Side-chain replacements in a nanobody directed at a DUF302 domain

A loop methionine, approached by several binder side chains, was the most distinctive residue of this site on the DUF302 domain-containing protein from Tissierellia bacterium. The binder was a 121-residue nanobody (VHH). All structures and binding effects described here were predicted, and none was measured experimentally.

Target sequence: MNIIYEKTTDKSVAQAIESVKAELKKREFGVLFELDMKAKLQEHDLELNGHAVIMDVCNPKQAQKVLNESLSVGYFLPCKIAVFSRDGKTTIGTLLPSELMEQMPGLDLKETAEAVEQVLRESVDAAANS

Starting nanobody: EVQLVESGGGLVQPGGSLRLSCAASGSGYFFLIEAWYRQAPGKGRELVAGIVNYVNPFYADSVKGRFTISRDNAKNTLYLQMNSLRPEDTAVYYCAFLALDLRTTEAEAYWGQGTLVTVSS

Numbering was sequential along each chain. The site included that methionine, Met104, along with the target's Tyr75, Phe76 and N-terminal residues. Every replacement was made in the nanobody, on the best design so far, called the parent.

1. Once Val52Pro, Phe58Gly and Tyr59Phe were made in CDR2, the predicted interaction was undermined. Val52 had packed against target Phe76 and Phe58 against target Tyr75, whereas Tyr59 had no stable contact. The variant could not be placed reliably, perhaps because glycine removed an aromatic packing surface.

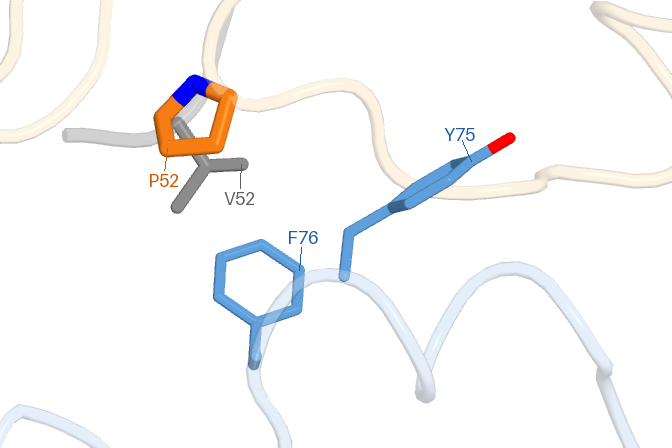
Val52Pro near target Tyr75 and Phe76, overlaid on the parent's pose, with the old side chain gray, the new one orange and target residues blue. Throughout, dashed lines are the polar contacts of just the one model drawn; some don't hold up in repeat predictions, and the text doesn't count them.

2. With Ala35Leu and Phe58Lys, predicted binding weakened. Ala35 in CDR1 had only grazed target Met104. No dependable complex emerged, but a flexible, charged lysine was plausibly a poor substitute for the ring against target Tyr75. The effect of leucine could not be separated.

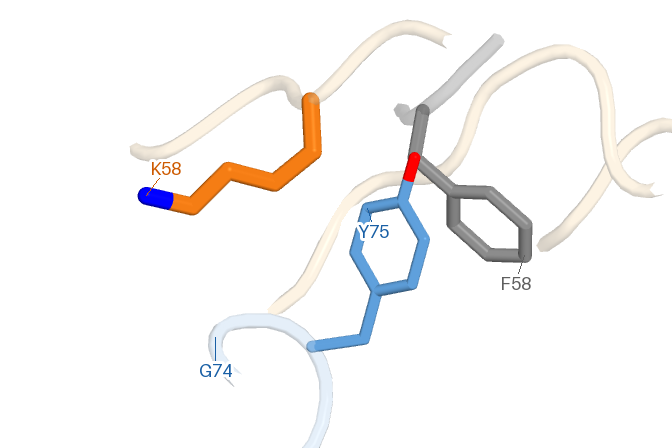
Phe58Lys beside target Gly74 and Tyr75.

3. For modelled binding, Phe30Leu with Phe58Leu was detrimental, and the pose became uncertain. Phe30 in CDR1 had made no consistent contact, so suspicion fell on position 58, where leucine kept the hydrophobicity but lacked a flat face for target Tyr75.

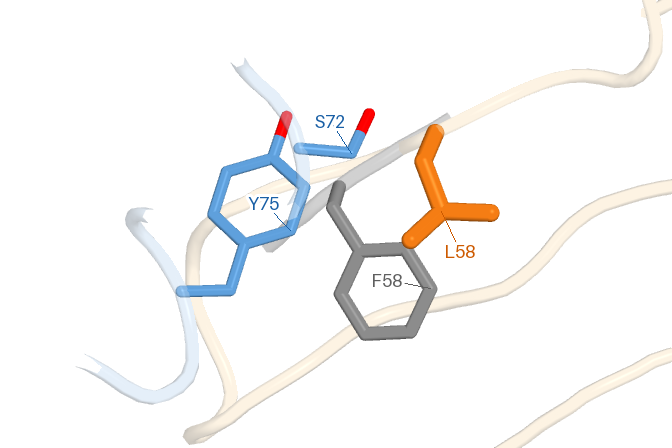
Phe58Leu beside target Ser72 and Tyr75.

4. The predicted outlook for Ile33Phe with Leu100Val was negative. Ile33 in CDR1 had packed against target Phe76 and Met104, while the binder's Leu100 in CDR3 had brushed target Ile3. A ring may have crowded position 33, although no trustworthy pose was available to show this.

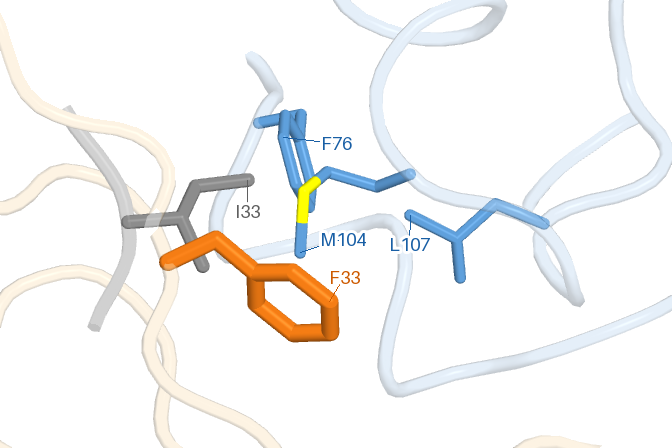
Ile33Phe among target Phe76, Met104 and Leu107.

5. Once Thr105Arg and Glu106Asp were made in CDR3, the modelled interaction was strengthened. Arg105 retained packing on target Ile4 and exchanged threonine's hydrogen bond to target Asn2 for a salt bridge with target Glu6. The shorter Asp106 kept a hydrogen bond to the backbone of target Met1 but gave up glutamate's other contacts. Elsewhere, Phe58 gained packing on target Leu107, and Leu98 on target Met101. The new charge pair was a plausible source of the gain, and both replacements were carried forward.

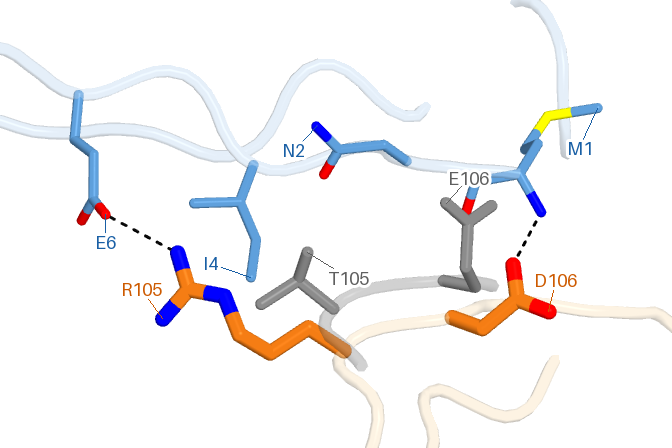
Thr105Arg and Glu106Asp with target Met1, Asn2, Ile4 and Glu6.

6. With Pro57Trp and Glu108Thr, predicted binding weakened sharply. The backbone of Pro57 in CDR2 had hydrogen-bonded to target Tyr75, and Glu108 in CDR3 had lightly touched target Leu100 and Gln103. The variant's position was unresolved, but a bulky indole may have disturbed the approach to that tyrosine.

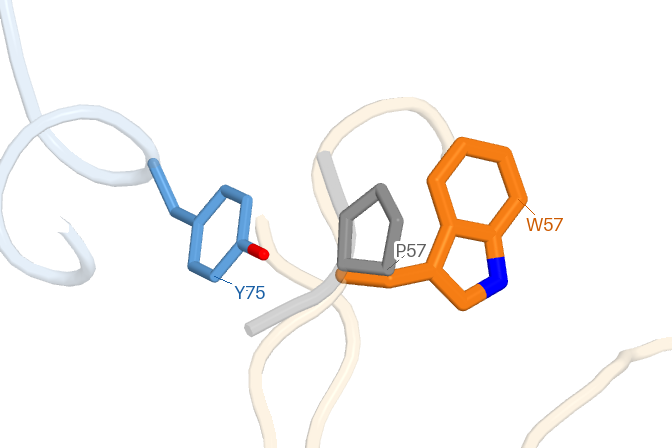
Pro57Trp beside target Tyr75.

7. For predicted binding, Ile33Trp with Asp106Thr was strongly detrimental. In the parent, Ile33 lay against target Phe76 and Leu107, and Asp106 bonded to the backbone of target Met1. No convincing pose remained. As with phenylalanine, excess bulk at position 33 was a possible cause.

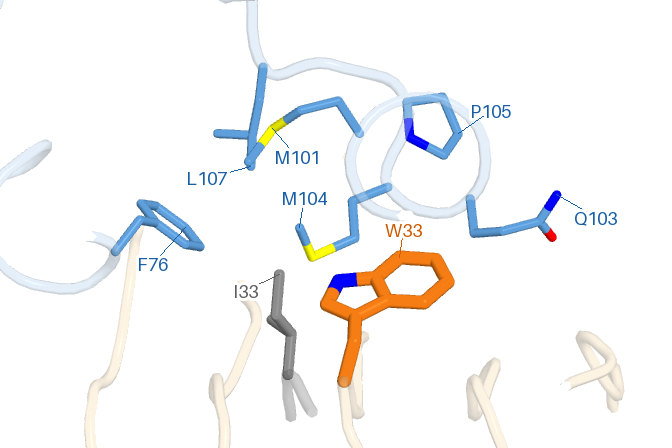
Ile33Trp among target Phe76, Met101, Met104 and Leu107.

8. Val52Ile with Phe58Tyr had an unfavorable predicted outlook. These conservative replacements added a methylene near target Phe76 and a hydroxyl to the ring packed against target Tyr75 and Leu107. Even so, the complex could not be modelled with confidence, suggesting little tolerance at one or both positions.

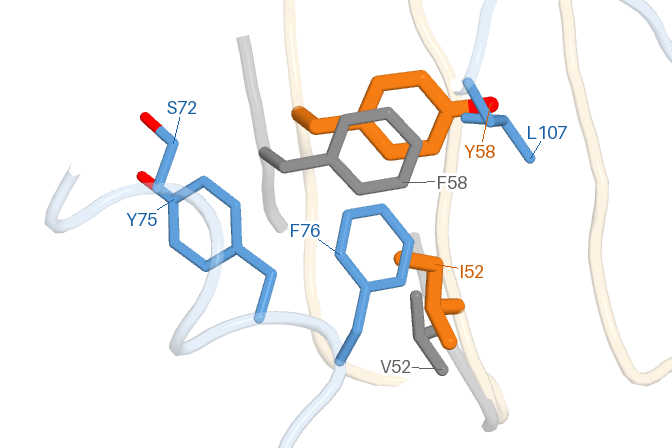
Phe58Tyr and Val52Ile with target Ser72, Tyr75, Phe76 and Leu107.

9. Once Ile33Arg and Val52Leu were made, the predicted interaction was severely undermined and no reliable pose was found. Both original residues had packed on target Phe76. Arginine would have brought length and charge into a nonpolar patch, while leucine changed the size and branching at position 52.

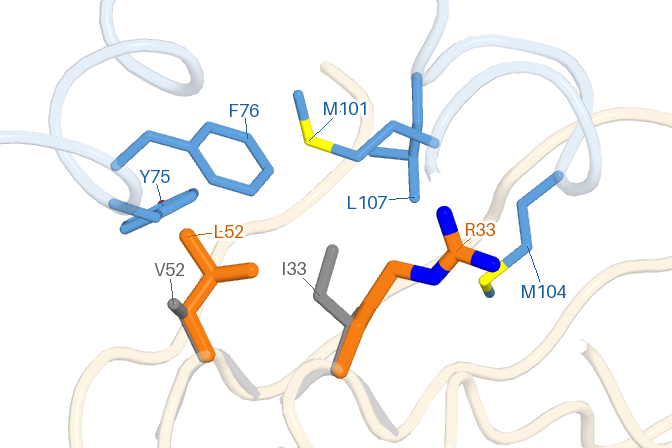
Ile33Arg and Val52Leu, overlaid on the parent's pose, near target Phe76, Met104 and Leu107.

10. With Phe31Tyr, Pro57Ala and Ala109Val, predicted binding improved. Ala109 in CDR3 had packed on target Gln103 and bonded to it through its backbone. Val109 lost that bond but packed on target Leu100, Gln103 and Met104, and this broader nonpolar contact may have driven the gain. Ala57 only skimmed target Tyr75, without proline's backbone bond, and position 31 in CDR1 still had no stable contact. Leu32 gained packing on target Pro97, while Ala107 lost its packing on target Leu100. All three replacements were retained.

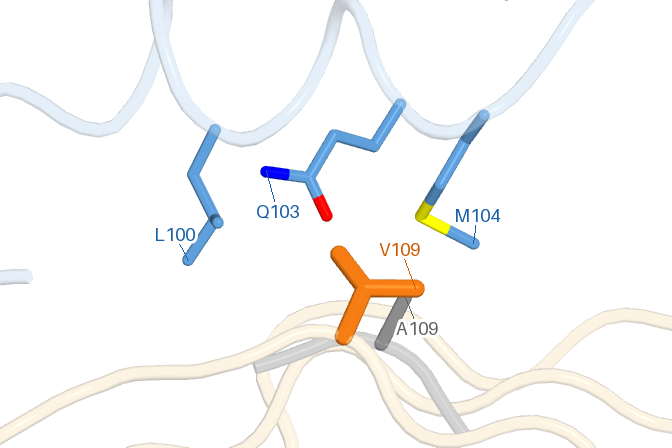
Ala109Val against target Leu100, Gln103 and Met104.

11. For modelled binding, Leu100Ile with Asp106Asn was about neutral, and the parent was kept. Packing by binder residue 100 shifted from target Ile4 to target Ile3 and Leu95, while Leu98 lost contact with target Met101. Asn106 preserved the bond to the backbone of target Met1, suggesting that this bond did not require a negative charge.

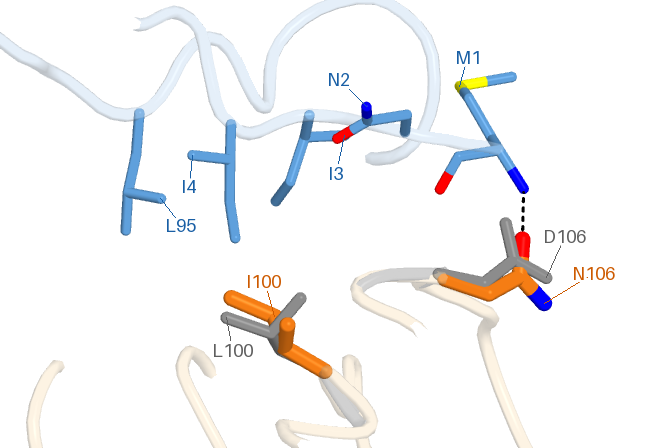
Leu100Ile and Asp106Asn with target Met1, Ile3, Ile4 and Leu95.

12. The predicted outlook for Phe58Met with Leu98Gln was strongly negative, with no credible pose. Leu98 in CDR3 had packed on target Leu100, Met101 and Met104, a hydrophobic cluster probably ill suited to a polar amide. Methionine also removed the ring against target Tyr75 and Leu107.

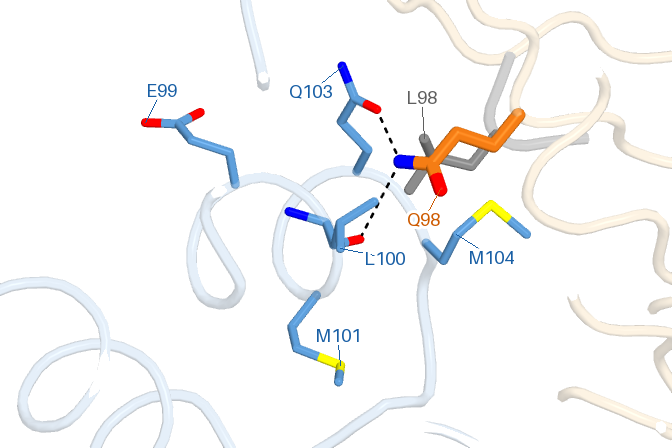
Leu98Gln near target Leu100, Met101 and Met104.

13. Once Ala57Tyr, Phe58Tyr and Ala107Tyr were made, the modelled interaction was greatly undermined. Ala107 in CDR3 had packed on target Ile3 and formed a main-chain hydrogen bond with target Met1, an approach probably too close for a large ring. The other replacements added bulk near target Tyr75. With the pose uncertain, no single cause could be assigned.

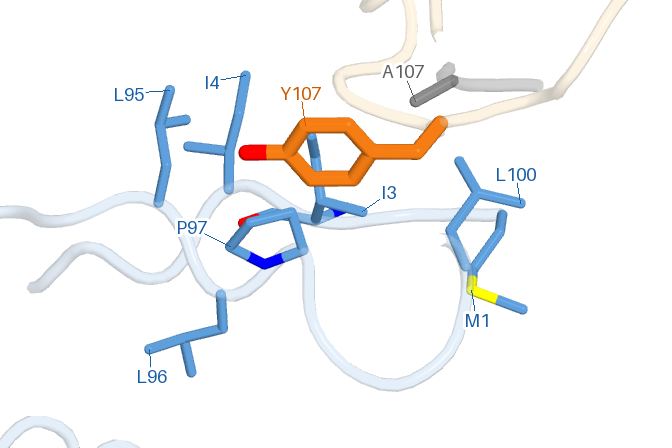
Ala107Tyr, overlaid on the parent's pose, near target Met1, Ile3, Leu95 and Leu100.

14. With Ala96Arg, Leu100Pro and Val109Ile, predicted binding fell steeply, and the nanobody could not be confidently placed. Ala96 had just reached target Met104, the binder's Leu100 had packed on target Ile4, and Val109 had covered target Leu100, Gln103 and Met104. A charge beside the methionine, a proline-distorted CDR3 or crowding at position 109 could each have contributed.

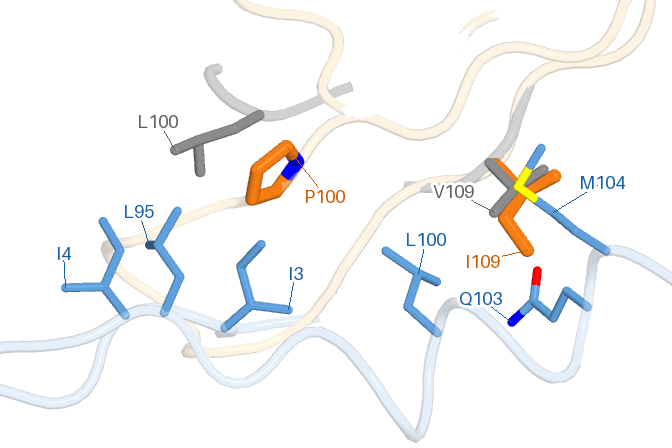
Val109Ile and Leu100Pro, overlaid on the parent's pose, with target Ile4, Leu100, Gln103 and Met104.

15. For predicted binding, the combination of Ala35Glu, Phe58Leu and Leu100Ile was highly detrimental and left no dependable pose. Isoleucine at binder position 100 had been tolerated in design 11. The likelier causes were therefore a carboxylate beside target Met104 and loss of the ring against target Tyr75 and Leu107.

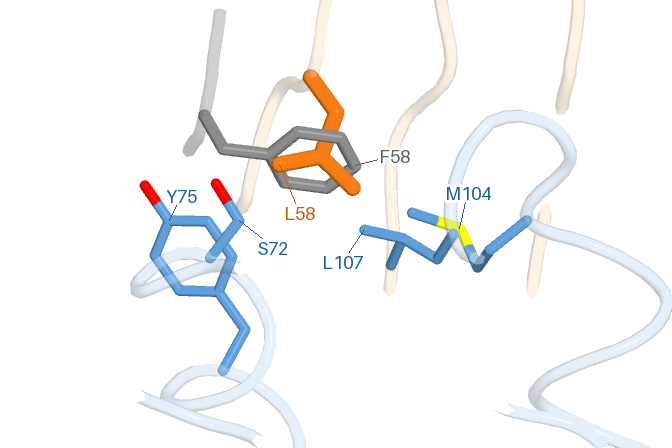
Phe58Leu with target Ser72, Tyr75, Met104 and Leu107.

16. Asn56Tyr with Asp106His had a roughly neutral predicted outlook, and the parent was kept. Tyr56 in CDR2 packed on target Tyr75, as asparagine had. His106 lost the hydrogen bond to target Met1 and made only slight contact, while framework Leu47 gained packing on target Gly106. The bond thus appeared dispensable, unless other changes compensated.

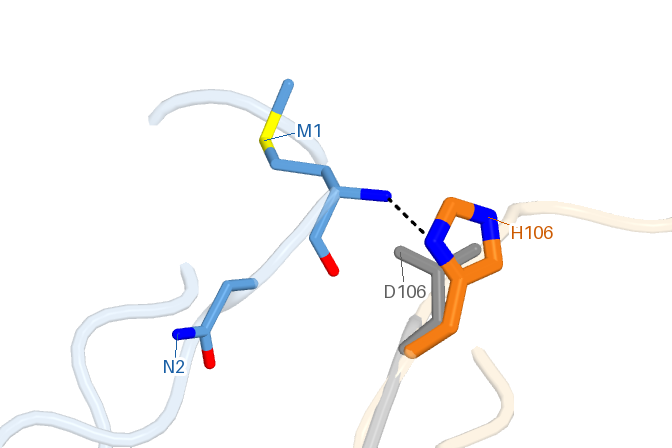
Asp106His beside target Met1 and Asn2.

17. Once Ala35Ile and Glu108Lys were made, the predicted interaction was strengthened. Where alanine had grazed target Met104, Ile35 packed on both that residue and target Leu107, apparently filling spare nonpolar space. Lys108, like glutamate, scarcely contacted target Leu100, although an effect of the charge reversal could not be excluded. Leu47 gained packing on target Gly106, and Leu98 lost its packing on target Met101. Both replacements were kept.

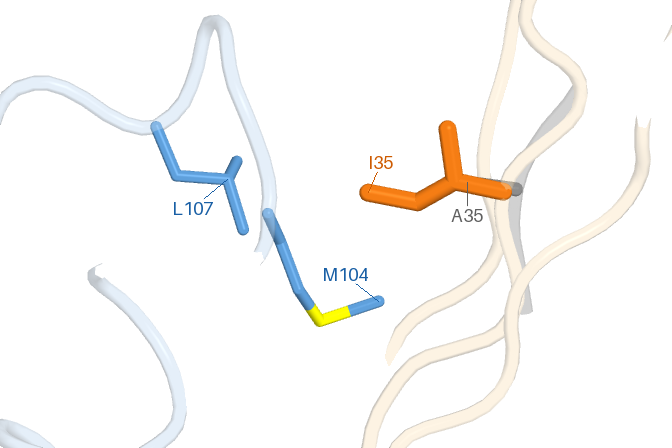
Ala35Ile against target Met104 and Leu107.

Design 17 was the best overall, carrying Phe31Tyr, Ala35Ile, Pro57Ala, Thr105Arg, Glu106Asp, Glu108Lys and Ala109Val. Its predicted binding was far better than that of the starting nanobody, although its interface was modelled with only moderate confidence.

Final nanobody: EVQLVESGGGLVQPGGSLRLSCAASGSGYFYLIEIWYRQAPGKGRELVAGIVNYVNAFYADSVKGRFTISRDNAKNTLYLQMNSLRPEDTAVYYCAFLALDLRTRDAKVYWGQGTLVTVSS

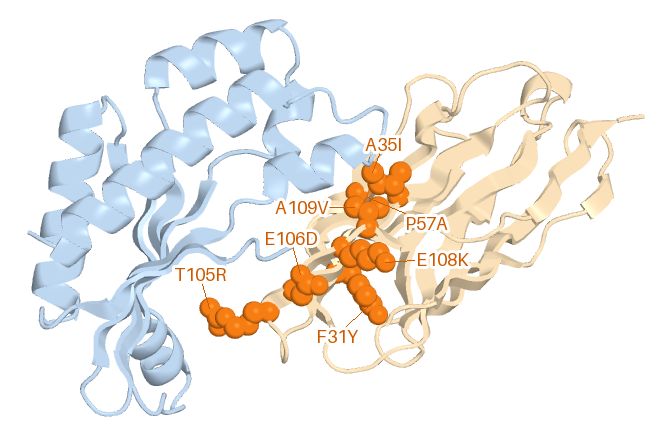
The final complex, with the target pale blue, the binder pale orange and side chains that differ from the start as orange spheres.

The predictions favored aliphatic packing around target Met104 and its neighbors Leu100, Met101 and Leu107, supplied by binder Ile33, Ile35, Leu98 and Val109. Framework Tyr37 and Trp111 packed on target Pro105, with Tyr37 also bonding to its backbone. At target Tyr75 and Phe76, the preferred partners were Phe58 and the compact Val52, and every design that replaced either fared worse. Along the target's N-terminal segment, the models favored a small Ala107, leucine or isoleucine at binder position 100, and Arg105 paired with target Glu6, while position 106 accepted several polar residues.

Because replacements were always combined, individual preferences remained inferences. The predictions argued against large side chains at binder positions 33, 57 and 107, and against charged or polar groups at 33, 35, 96 and 98, facing the target's hydrophobic patch.